Scientist: The target is a bacterial dUMP-forming dCTP deaminase, and the binder is a nanobody. What is the site like?

Colleague: It spans a helix end, several strands and nearby loops, with both acidic and basic side chains. All structures and binding effects here are computer predictions, not laboratory measurements.

Scientist: Numbering is sequential along each chain.

Target: MILSGKEIKKQVIKGSIAIDPFSDDQINPNSYNLRLHPDLLVYDNDVLDMREKNSASPLAIPENGLLLEPHKLYLGRTVERTSTDKYVPMLEGRSSVGRLGLFIHITAGFGDIGFDGFWTLEIFCVQPIRIYSGLEICQIFYHTIDGDFDLYRSKKYQSNKGVQPSMLYKDFEK

Starting nanobody: DVQLVESGGGLVQPGGSLRLSCAASESGYVRGNMAWYRQGPGEQRELVAVIYIKDWTKYADSVKGRFTISRDNAKNMVYLLMSNLRPEDTAVYYCNRPDEDPWGQGTQVTVSS

Folding the sequences together gives this model.
């Protein structure tokens, strides 16, 4: 079952869901909108190799907006940090954002119970678009889970204070 | 079944300090989200402080700056350090994972001259 927006707020008040910062005006009927942080990363090379640590450089969204180029991957993160040890967190794009050709692929859109951190966003566009930090770029929703589960998994992408590039190269290391 | 044992309460004068402890019977229990709640006379249980899986914390506005939640995963313990106590902090204090049953018996904190 999916938690309603009112139930998400109730669980935040009770402490079983963390969304920080939290704002009432970001609540939807059955989800919560998450905002885009101004910090981005862009890979330095045109060709990425899954076996290599691909270097990336910081790129900040200025107050007057950043013009995104098509065919380029931007890595961003949410403003909000989230955590829960009871519900399955899930992220989705928003239709109004997608209708401008701005698409979000989220590395763990189907999140694990016990995830704690900022969400890394893979951002791309089909034609040039100006974006702004603080945009409610995606939404989070929560499923109940049935059956026993483990909270503590090994995770490549641990929670941190910033945007994380791919660590896929570690799967090739012994 | 996990058992939770709260301790460290007592009678204290306004402006005083107390350190509450919470022992969990099941190893690793306190590695999840852990919280302190309190219930005053005739009141509903309210969230006081929470410590999340990656050790960041949040506090009720009424206690922010005066209370500190912490834990020791090795000892399977959660703590609440209470400073500058006020009469309105008088309550039975409970620890638990949020929205979990059962609850411990709690520990009474009474702030009075």
């Amino acid at each position: 079952m999916i938690l309603s927006g009112k139930e998400i707020k109730k669980q935040v008040i009770k402490g079983s869901i963390a969304i920080d910062p939290f704002s009432d005006d970001q609540i939807n009927p059955n989800s919560y909108n998450l905002r885009l942080h101004p910090d981005l990363l862009v890979y330095d090379n045109d060709v990425l190799d899954m076996r290599e640590k691909n270097s990336a450089s910081p790129l900040a969204i200025p107050e007057n907006g950043l013009l995104l180029e098509p065919h380029k991957l931007y890595l961003g993160r949410t403003v909000e940090r989230t955590s829960t040890d009871k519900y399955v967190p899930m992220l989705e794009g928003r239709s109004s954002v997608g209708r401008l050709g701005l698409f979000i692929h989220i590395t763990a859109g189907f999140g694990d119970i016990g995830f704690d951190g900022f969400w890394t966003l893979e951002i791309f566009c089909v034609q040039p678009i100006r974006i702004y930090s603080g945009l409610e770029i995606c939404q989070i929703f929560y499923h109940t889970i049935d059956g026993d589960f483990d909270l503590y998994r090994s995770k490549k992408y641990q929670s941190n204070k910033g945007v994380q590039p791919s660590m896929l190269y570690k799967d090739f290391e012994k | 079944d996990v058992q939770l044992v709260e301790s460290g309460g007592g009678l204290v004068q306004p402006g005083g300090s107390l350190r509450l402890s919470c022992a969990a019977s099941e190893s690793g229990y306190v590695r999840g989200n852990m919280a302190w709640y309190r219930q005053g006379p005739g009141e509903q249980r309210e969230l006081v402080a929470v410590i999340y899986i990656k050790d960041w914390t949040k506090y009720a506005d009424s206690v922010k700056g005066r209370f500190t939640i912490s834990r020791d995963n090795a000892k399977n313990m959660v703590y609440l350090l209470m400073s500058n106590l006020r009469p309105e902090d008088t309550a039975v204090y409970y620890c638990n994972r949020p929205d979990e049953d059962p609850w411990g018996q709690g520990t009474q904190v009474t702030v009075s001259s």

The first design is R31F/Y52W/K54R. In CDR1, R31 rests on target Y152. In CDR2, Y52 touches target A18, and K54 makes a backbone hydrogen bond with target D116. Tell me whether this raises binding.

Colleague: It doesn't; predicted binding falls. No reliable bound arrangement emerges, so the three mutations can't be judged separately.

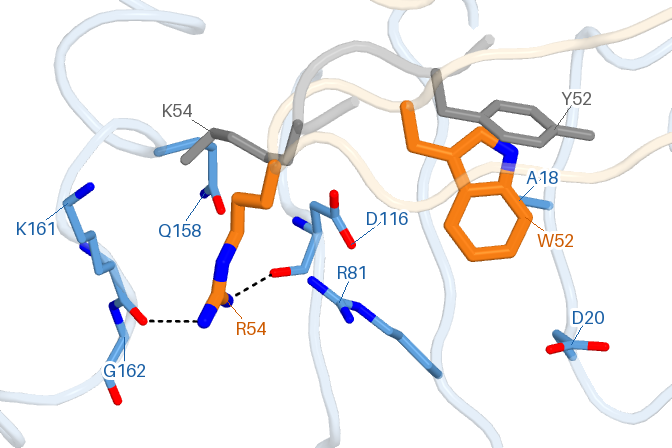
K54R and Y52W near target A18, D20 and D116, with old side chains gray, new ones orange and target residues blue. These views use one predicted model apiece and draw its polar contacts as dashes; only those that persist from model to model count as bonds in the text.

Scientist: Back on the starting sequence, CDR3's P98 lies against target G15 and S16. Does P98→N disrupt association?

Colleague: No, predicted association is greatly promoted, and this becomes the working design. N98 hydrogen-bonds to target D85, makes a backbone bond with S16 and touches K86. Binder R97 also gains a salt bridge to D85, though binder D99 loses its backbone bond with K86. Asparagine probably suits this polar patch because it can donate hydrogen bonds, which proline cannot.

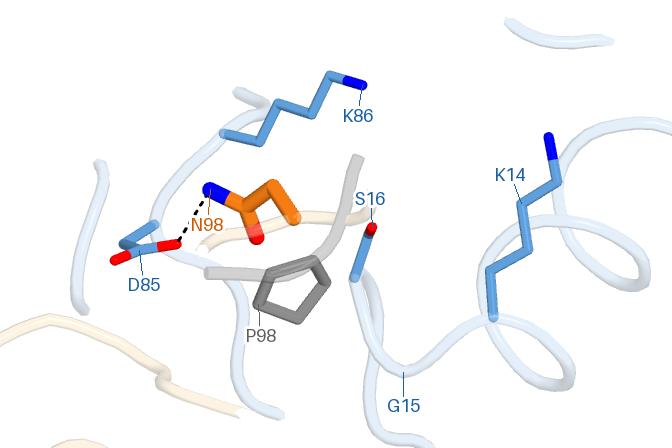
P98N beside target S16, D85 and K86.

Scientist: Could G32→E/N98→A/E100→Q give a tighter hold? Binder G32 grazes target D85 and L151, N98 has those bonds, and E100 pairs with target K86.

Colleague: No, a looser hold is predicted. E32 reaches target R153 but puts negative charge near D85. A98 loses the hydrogen bonds, Q100 trades its salt bridge for a hydrogen bond to D85, and binder R97's bridge goes. Any of these could contribute.

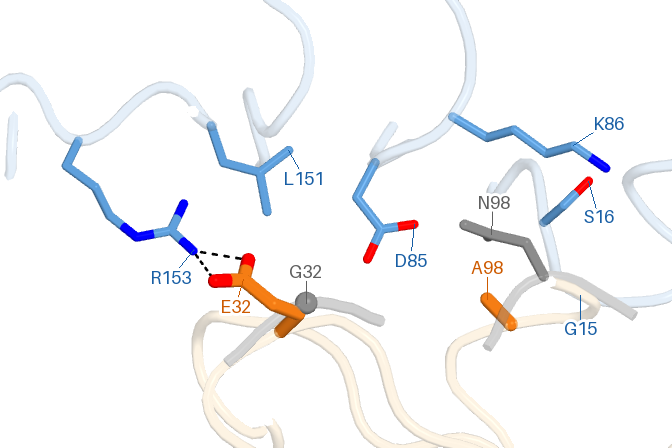
N98A and G32E near target S16, D85 and R153.

Scientist: CDR3's D99 forms a salt bridge with target K14. Does D99→E raise binding?

Colleague: It doesn't; it lowers computed binding. The bridge survives, but binder N98 loses its backbone bond with target S16. The longer side chain may nudge the loop out of position.

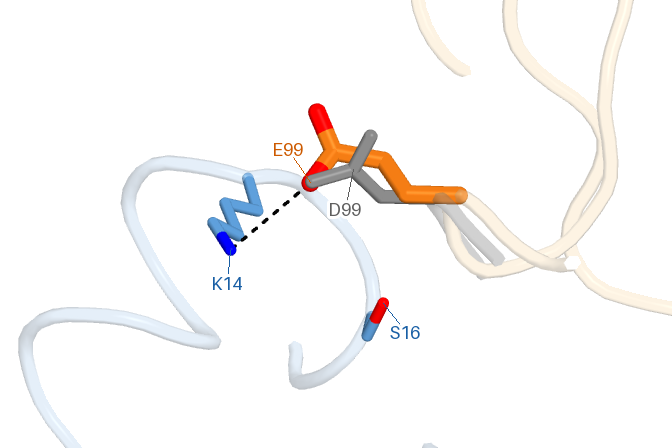
D99E with target K14 and S16.

Scientist: Binder N33 hydrogen-bonds with target S83 and D85, and Y52 touches target A18. CDR2's W56 covers target A18, D20, R81 and D116. Does N33→K/Y52→H/W56→K disrupt association?

Colleague: Yes, predicted association is severely disrupted, with no convincing complex. Losing the broad tryptophan ring may matter, but the mutations aren't separated.

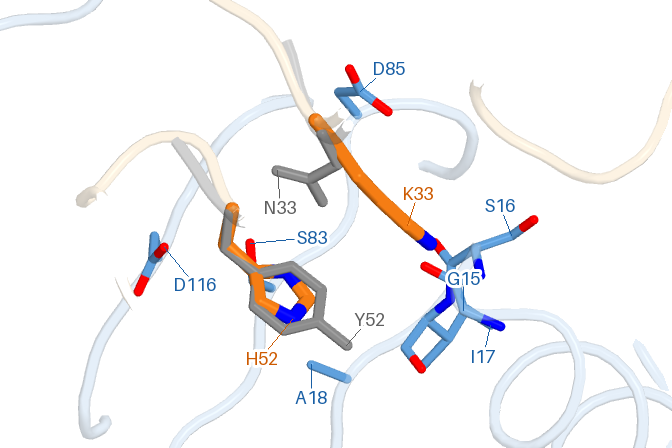
N33K and Y52H overlaid on the earlier pose, near target A18, S83 and D85.

Scientist: CDR1's G28 has no lasting target contact. Could G28→N tighten the hold?

Colleague: No, the modelled hold stays similar. N28 reaches target Y152, apparently a peripheral contact worth little, and the mutation isn't kept.

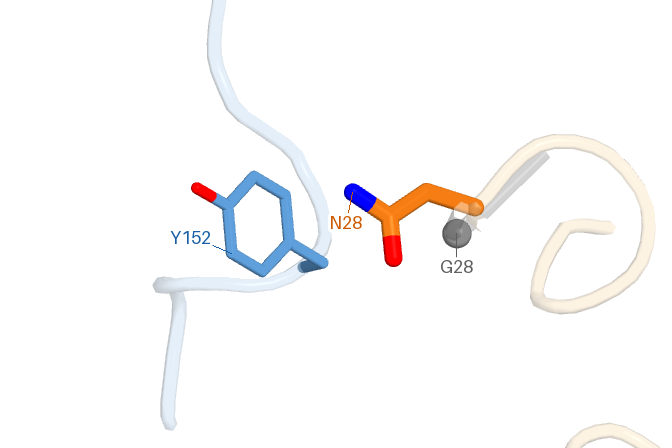
G28N beside target Y152.

Scientist: CDR2's I53 leans on target G114, W56 covers the strands, and N98 bonds with target S16 and D85. Say whether I53→L/W56→R/N98→P raises binding.

Colleague: It doesn't; predicted binding drops sharply, and the binder has no dependable placement. Restoring proline undoes the earlier gain and is a likely contributor, though the other mutations may share the cost.

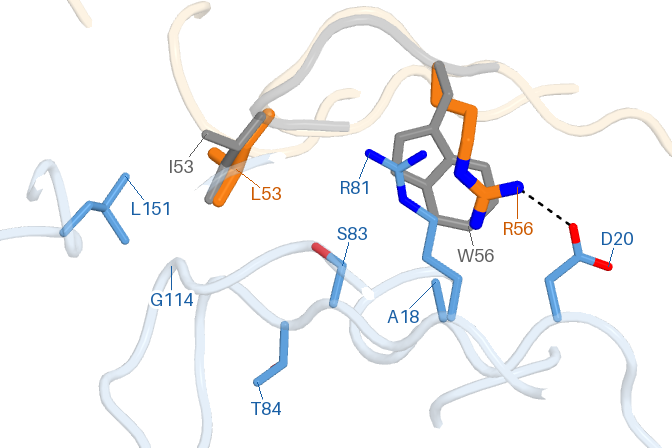
W56R and I53L near target D20, R81 and G114.

Scientist: Does G28→N/N33→T/D99→S disrupt association? Binder G28 has no regular partner, N33 bonds with target S83 and D85, and D99 pairs with target K14.

Colleague: No, computed association is promoted, and all three enter the working design. T33 keeps the backbone bond with target D85 and adds a side-chain bond to it. S99 touches K14 without a salt bridge, and binder N98 gains a backbone bond with K86. N28 has no steady contact and was neutral alone, which points toward the other two without singling out either.

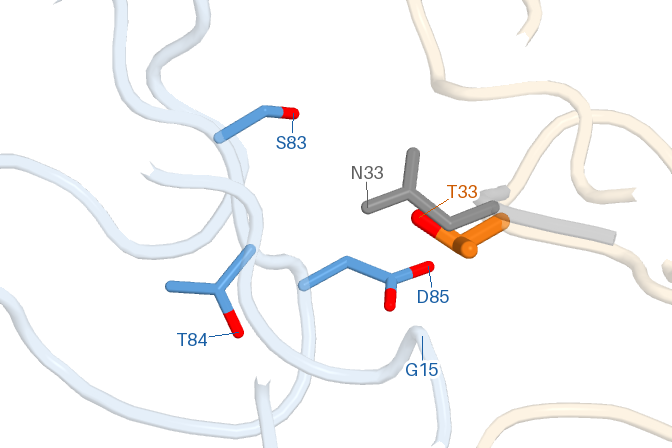
N33T near target S83, T84 and D85.

Scientist: CDR3's D101 has no stable contact. Could D101→E give a tighter hold?

Colleague: No, the expected hold is about the same. Glutamate finds no partner either, so D101 stays.

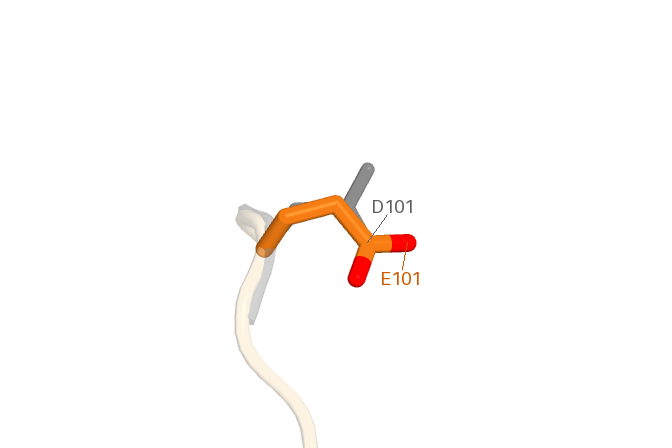
D101E, with no target residue close enough to draw.

Scientist: Binder T33 bonds with target D85 through both backbone and side chain. Does T33→I raise binding?

Colleague: It doesn't; the prediction is weaker binding. I33 rests against target T84 and D85 and keeps the backbone bond, but the side-chain bond disappears, as does binder N98's backbone bond with K86. A hydroxyl likely suits the neighboring carboxylate better than a hydrocarbon does.

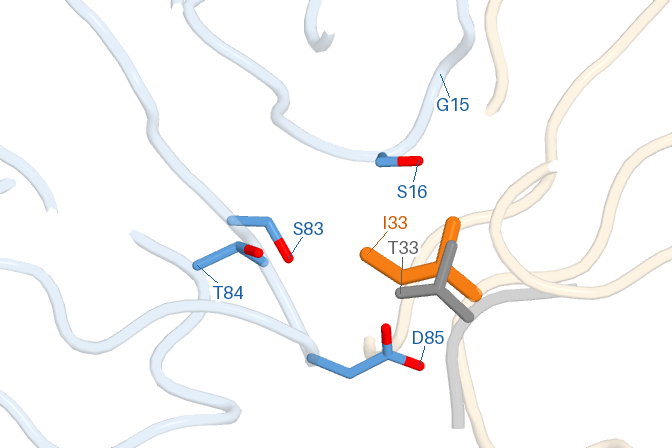
T33I beside target T84 and D85.

Scientist: Binder S99 sits against target K14. Does S99→A disrupt association?

Colleague: No, predicted association is essentially unaffected, and S99 stays. Alanine only brushes target K14 and S16, and binder N98 loses its backbone bond with K86. Neither that bond nor the serine hydroxyl seems essential.

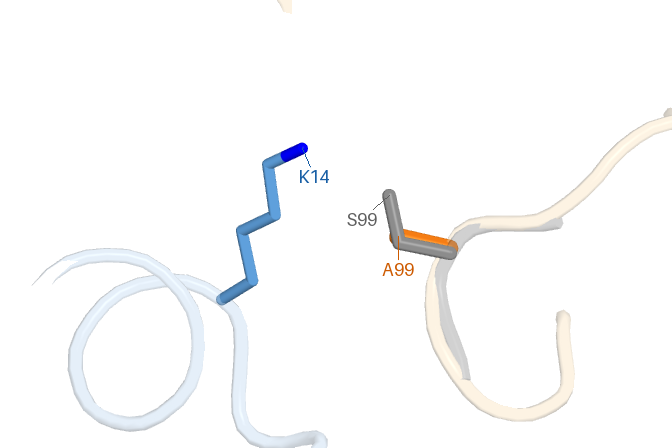
S99A beside target K14.

Scientist: CDR2's V50 just skims target G15. Could V50→S tighten the hold?

Colleague: Yes, a tighter hold is predicted, and S50 joins the working design. It has no persistent target contact, but binder Y52 now packs against G15. The benefit may be indirect, with the smaller residue letting the tyrosine settle.

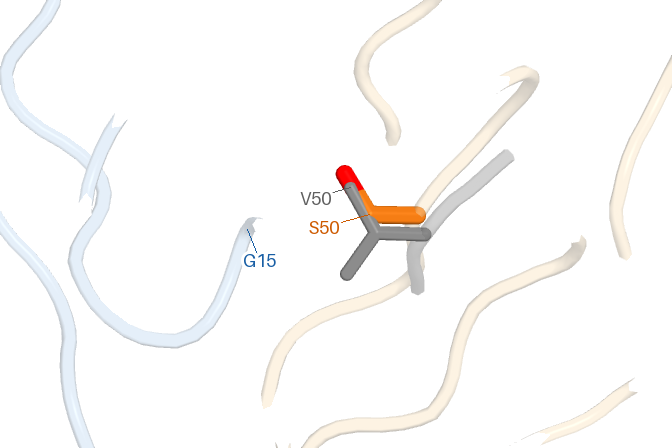
V50S near target G15.

Scientist: Binder I53 now touches target D85 and G114. Say whether I53→L alone raises binding.

Colleague: It doesn't; computed binding is flat. Leucine makes the same contacts, so either shape seems to fit. I53 remains.

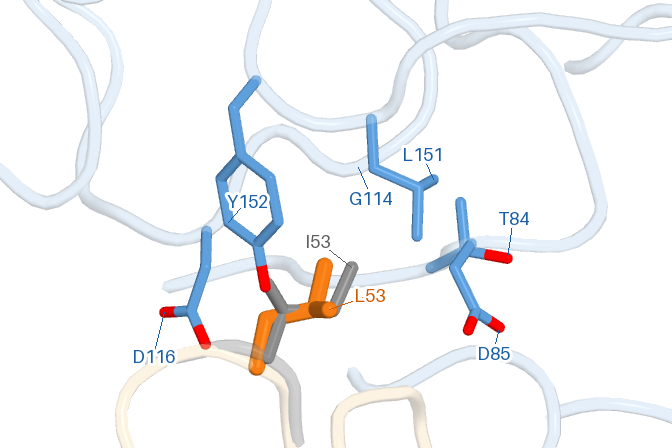
I53L beside target D85 and G114.

Scientist: Binder G32 grazes target D85 and L151, and N98 bonds with target S16 and D85. Binder Y52 hydrogen-bonds to target G15's backbone and touches A18 and S83. Does G32→V/Y52→F/N98→E disrupt association?

Colleague: Yes, heavily in the prediction, which gives no trustworthy pose. Valine adds bulk, phenylalanine lacks the hydroxyl, and glutamate would bring like charge toward target D85. Their individual effects are unresolved.

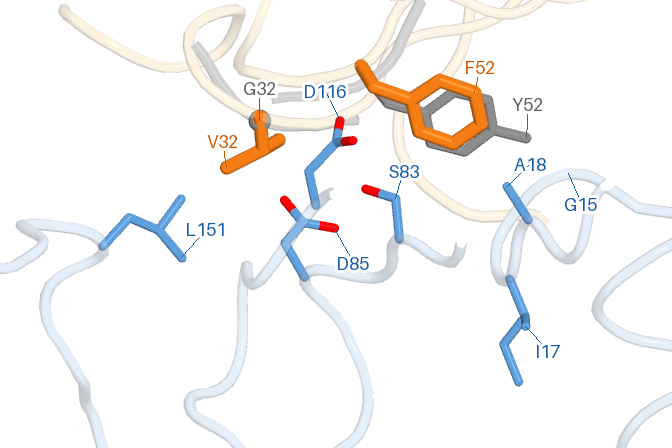
Y52F and G32V overlaid on the earlier pose, near target G15, A18 and D85.

Scientist: Could G32→I alone, at that light contact with target D85 and L151, give a tighter hold?

Colleague: No, the modelled hold is much looser. I32 packs against both, but binder L47 loses target K14, Y52 loses its packing on G15, and N98 loses its backbone bond with S16. Bulk here probably pushes the binder off the helix end and loop.

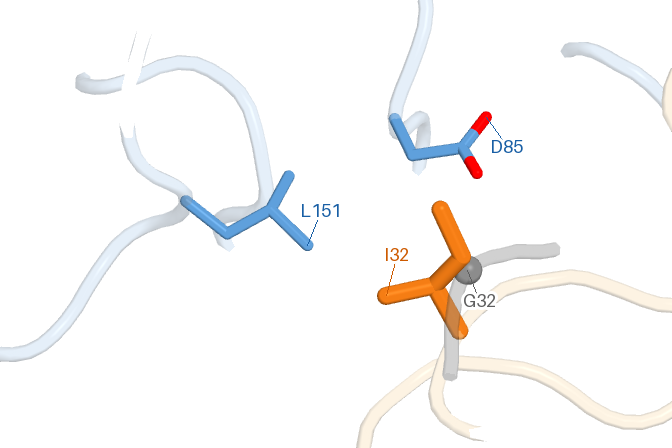
G32I beside target D85 and L151.

Scientist: Binder Y52 spans target G15, A18 and S83. Does Y52→G raise binding?

Colleague: It doesn't; predicted binding falls steeply, with no well-defined complex. Removing the ring and hydroxyl likely empties a central part of the interface.

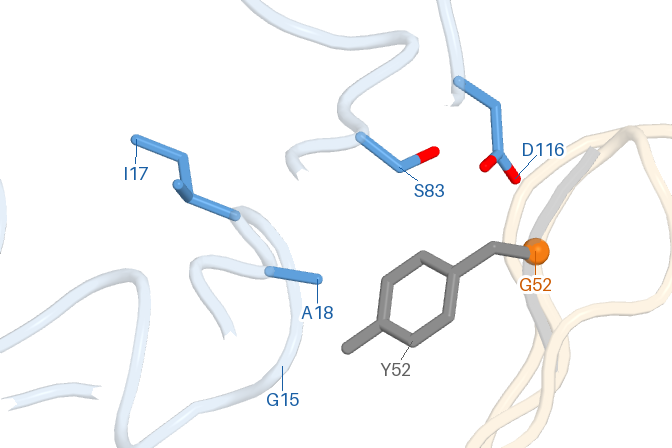
Y52G overlaid on the earlier pose, near target G15, A18 and S83.

Scientist: Does Y52→S, replacing that same tyrosine, disrupt association?

Colleague: Yes, computed association is badly disrupted. S52 hydrogen-bonds to target D116, but the ring's contacts vanish. Binder T33 loses its side-chain bond to target D85, L47 leaves K14, and K58 loses its salt bridge with D20. A hydroxyl without the ring's size and reach appears insufficient.

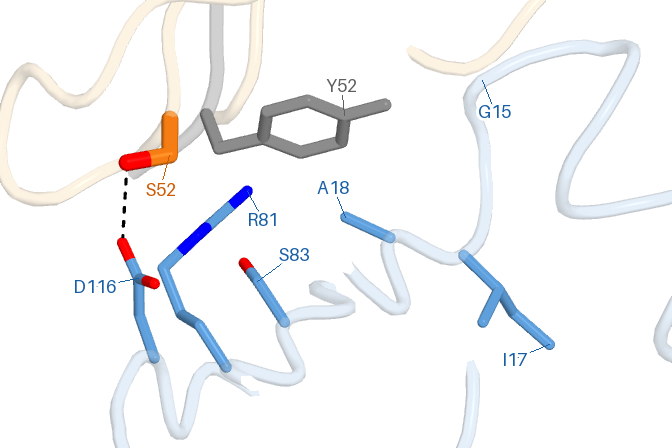
Y52S near target G15, A18 and D116.

Scientist: Which design is best overall?

Colleague: The one carrying G28→N/N33→T/V50→S/P98→N/D99→S. It is predicted to bind far better than the start, with a confidently modelled interface.

Its sequence: DVQLVESGGGLVQPGGSLRLSCAASESNYVRGTMAWYRQGPGEQRELVASIYIKDWTKYADSVKGRFTISRDNAKNMVYLLMSNLRPEDTAVYYCNRNSEDPWGQGTQVTVSS

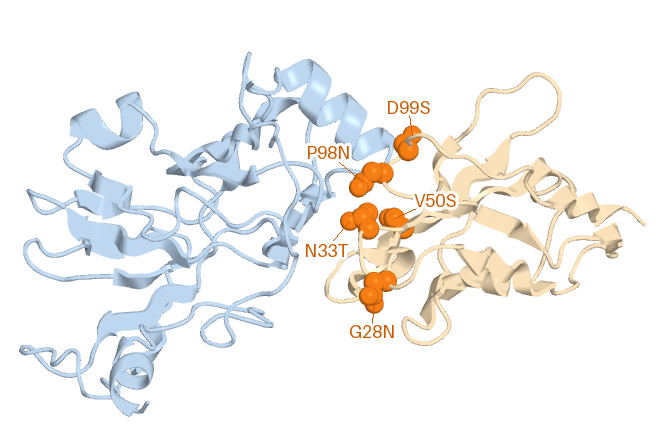
The final complex, with the target pale blue, the binder pale orange and side chains that differ from the start as orange spheres.

Scientist: What does this target want from a binder?

Colleague: The predictions favor polar partners around target D85: binder T33 and N98 for hydrogen bonds, and R97 for a salt bridge. They favor tyrosine at binder 52, covering target G15, A18 and S83, with a small serine at 50 and glycine at 32. Binder 53 accepts isoleucine or leucine, and 99 accepts serine or alanine.

Binder W56 covers the strands, K58 and E100 pair with target D20 and K86, K54 meets D116, and framework Y37 and L47 hold K14, though none of these is tested alone.

The predictions argue against bulk at binder 32, a hydrophobic replacement for T33, shrinking Y52, proline at 98 and glutamate at 99.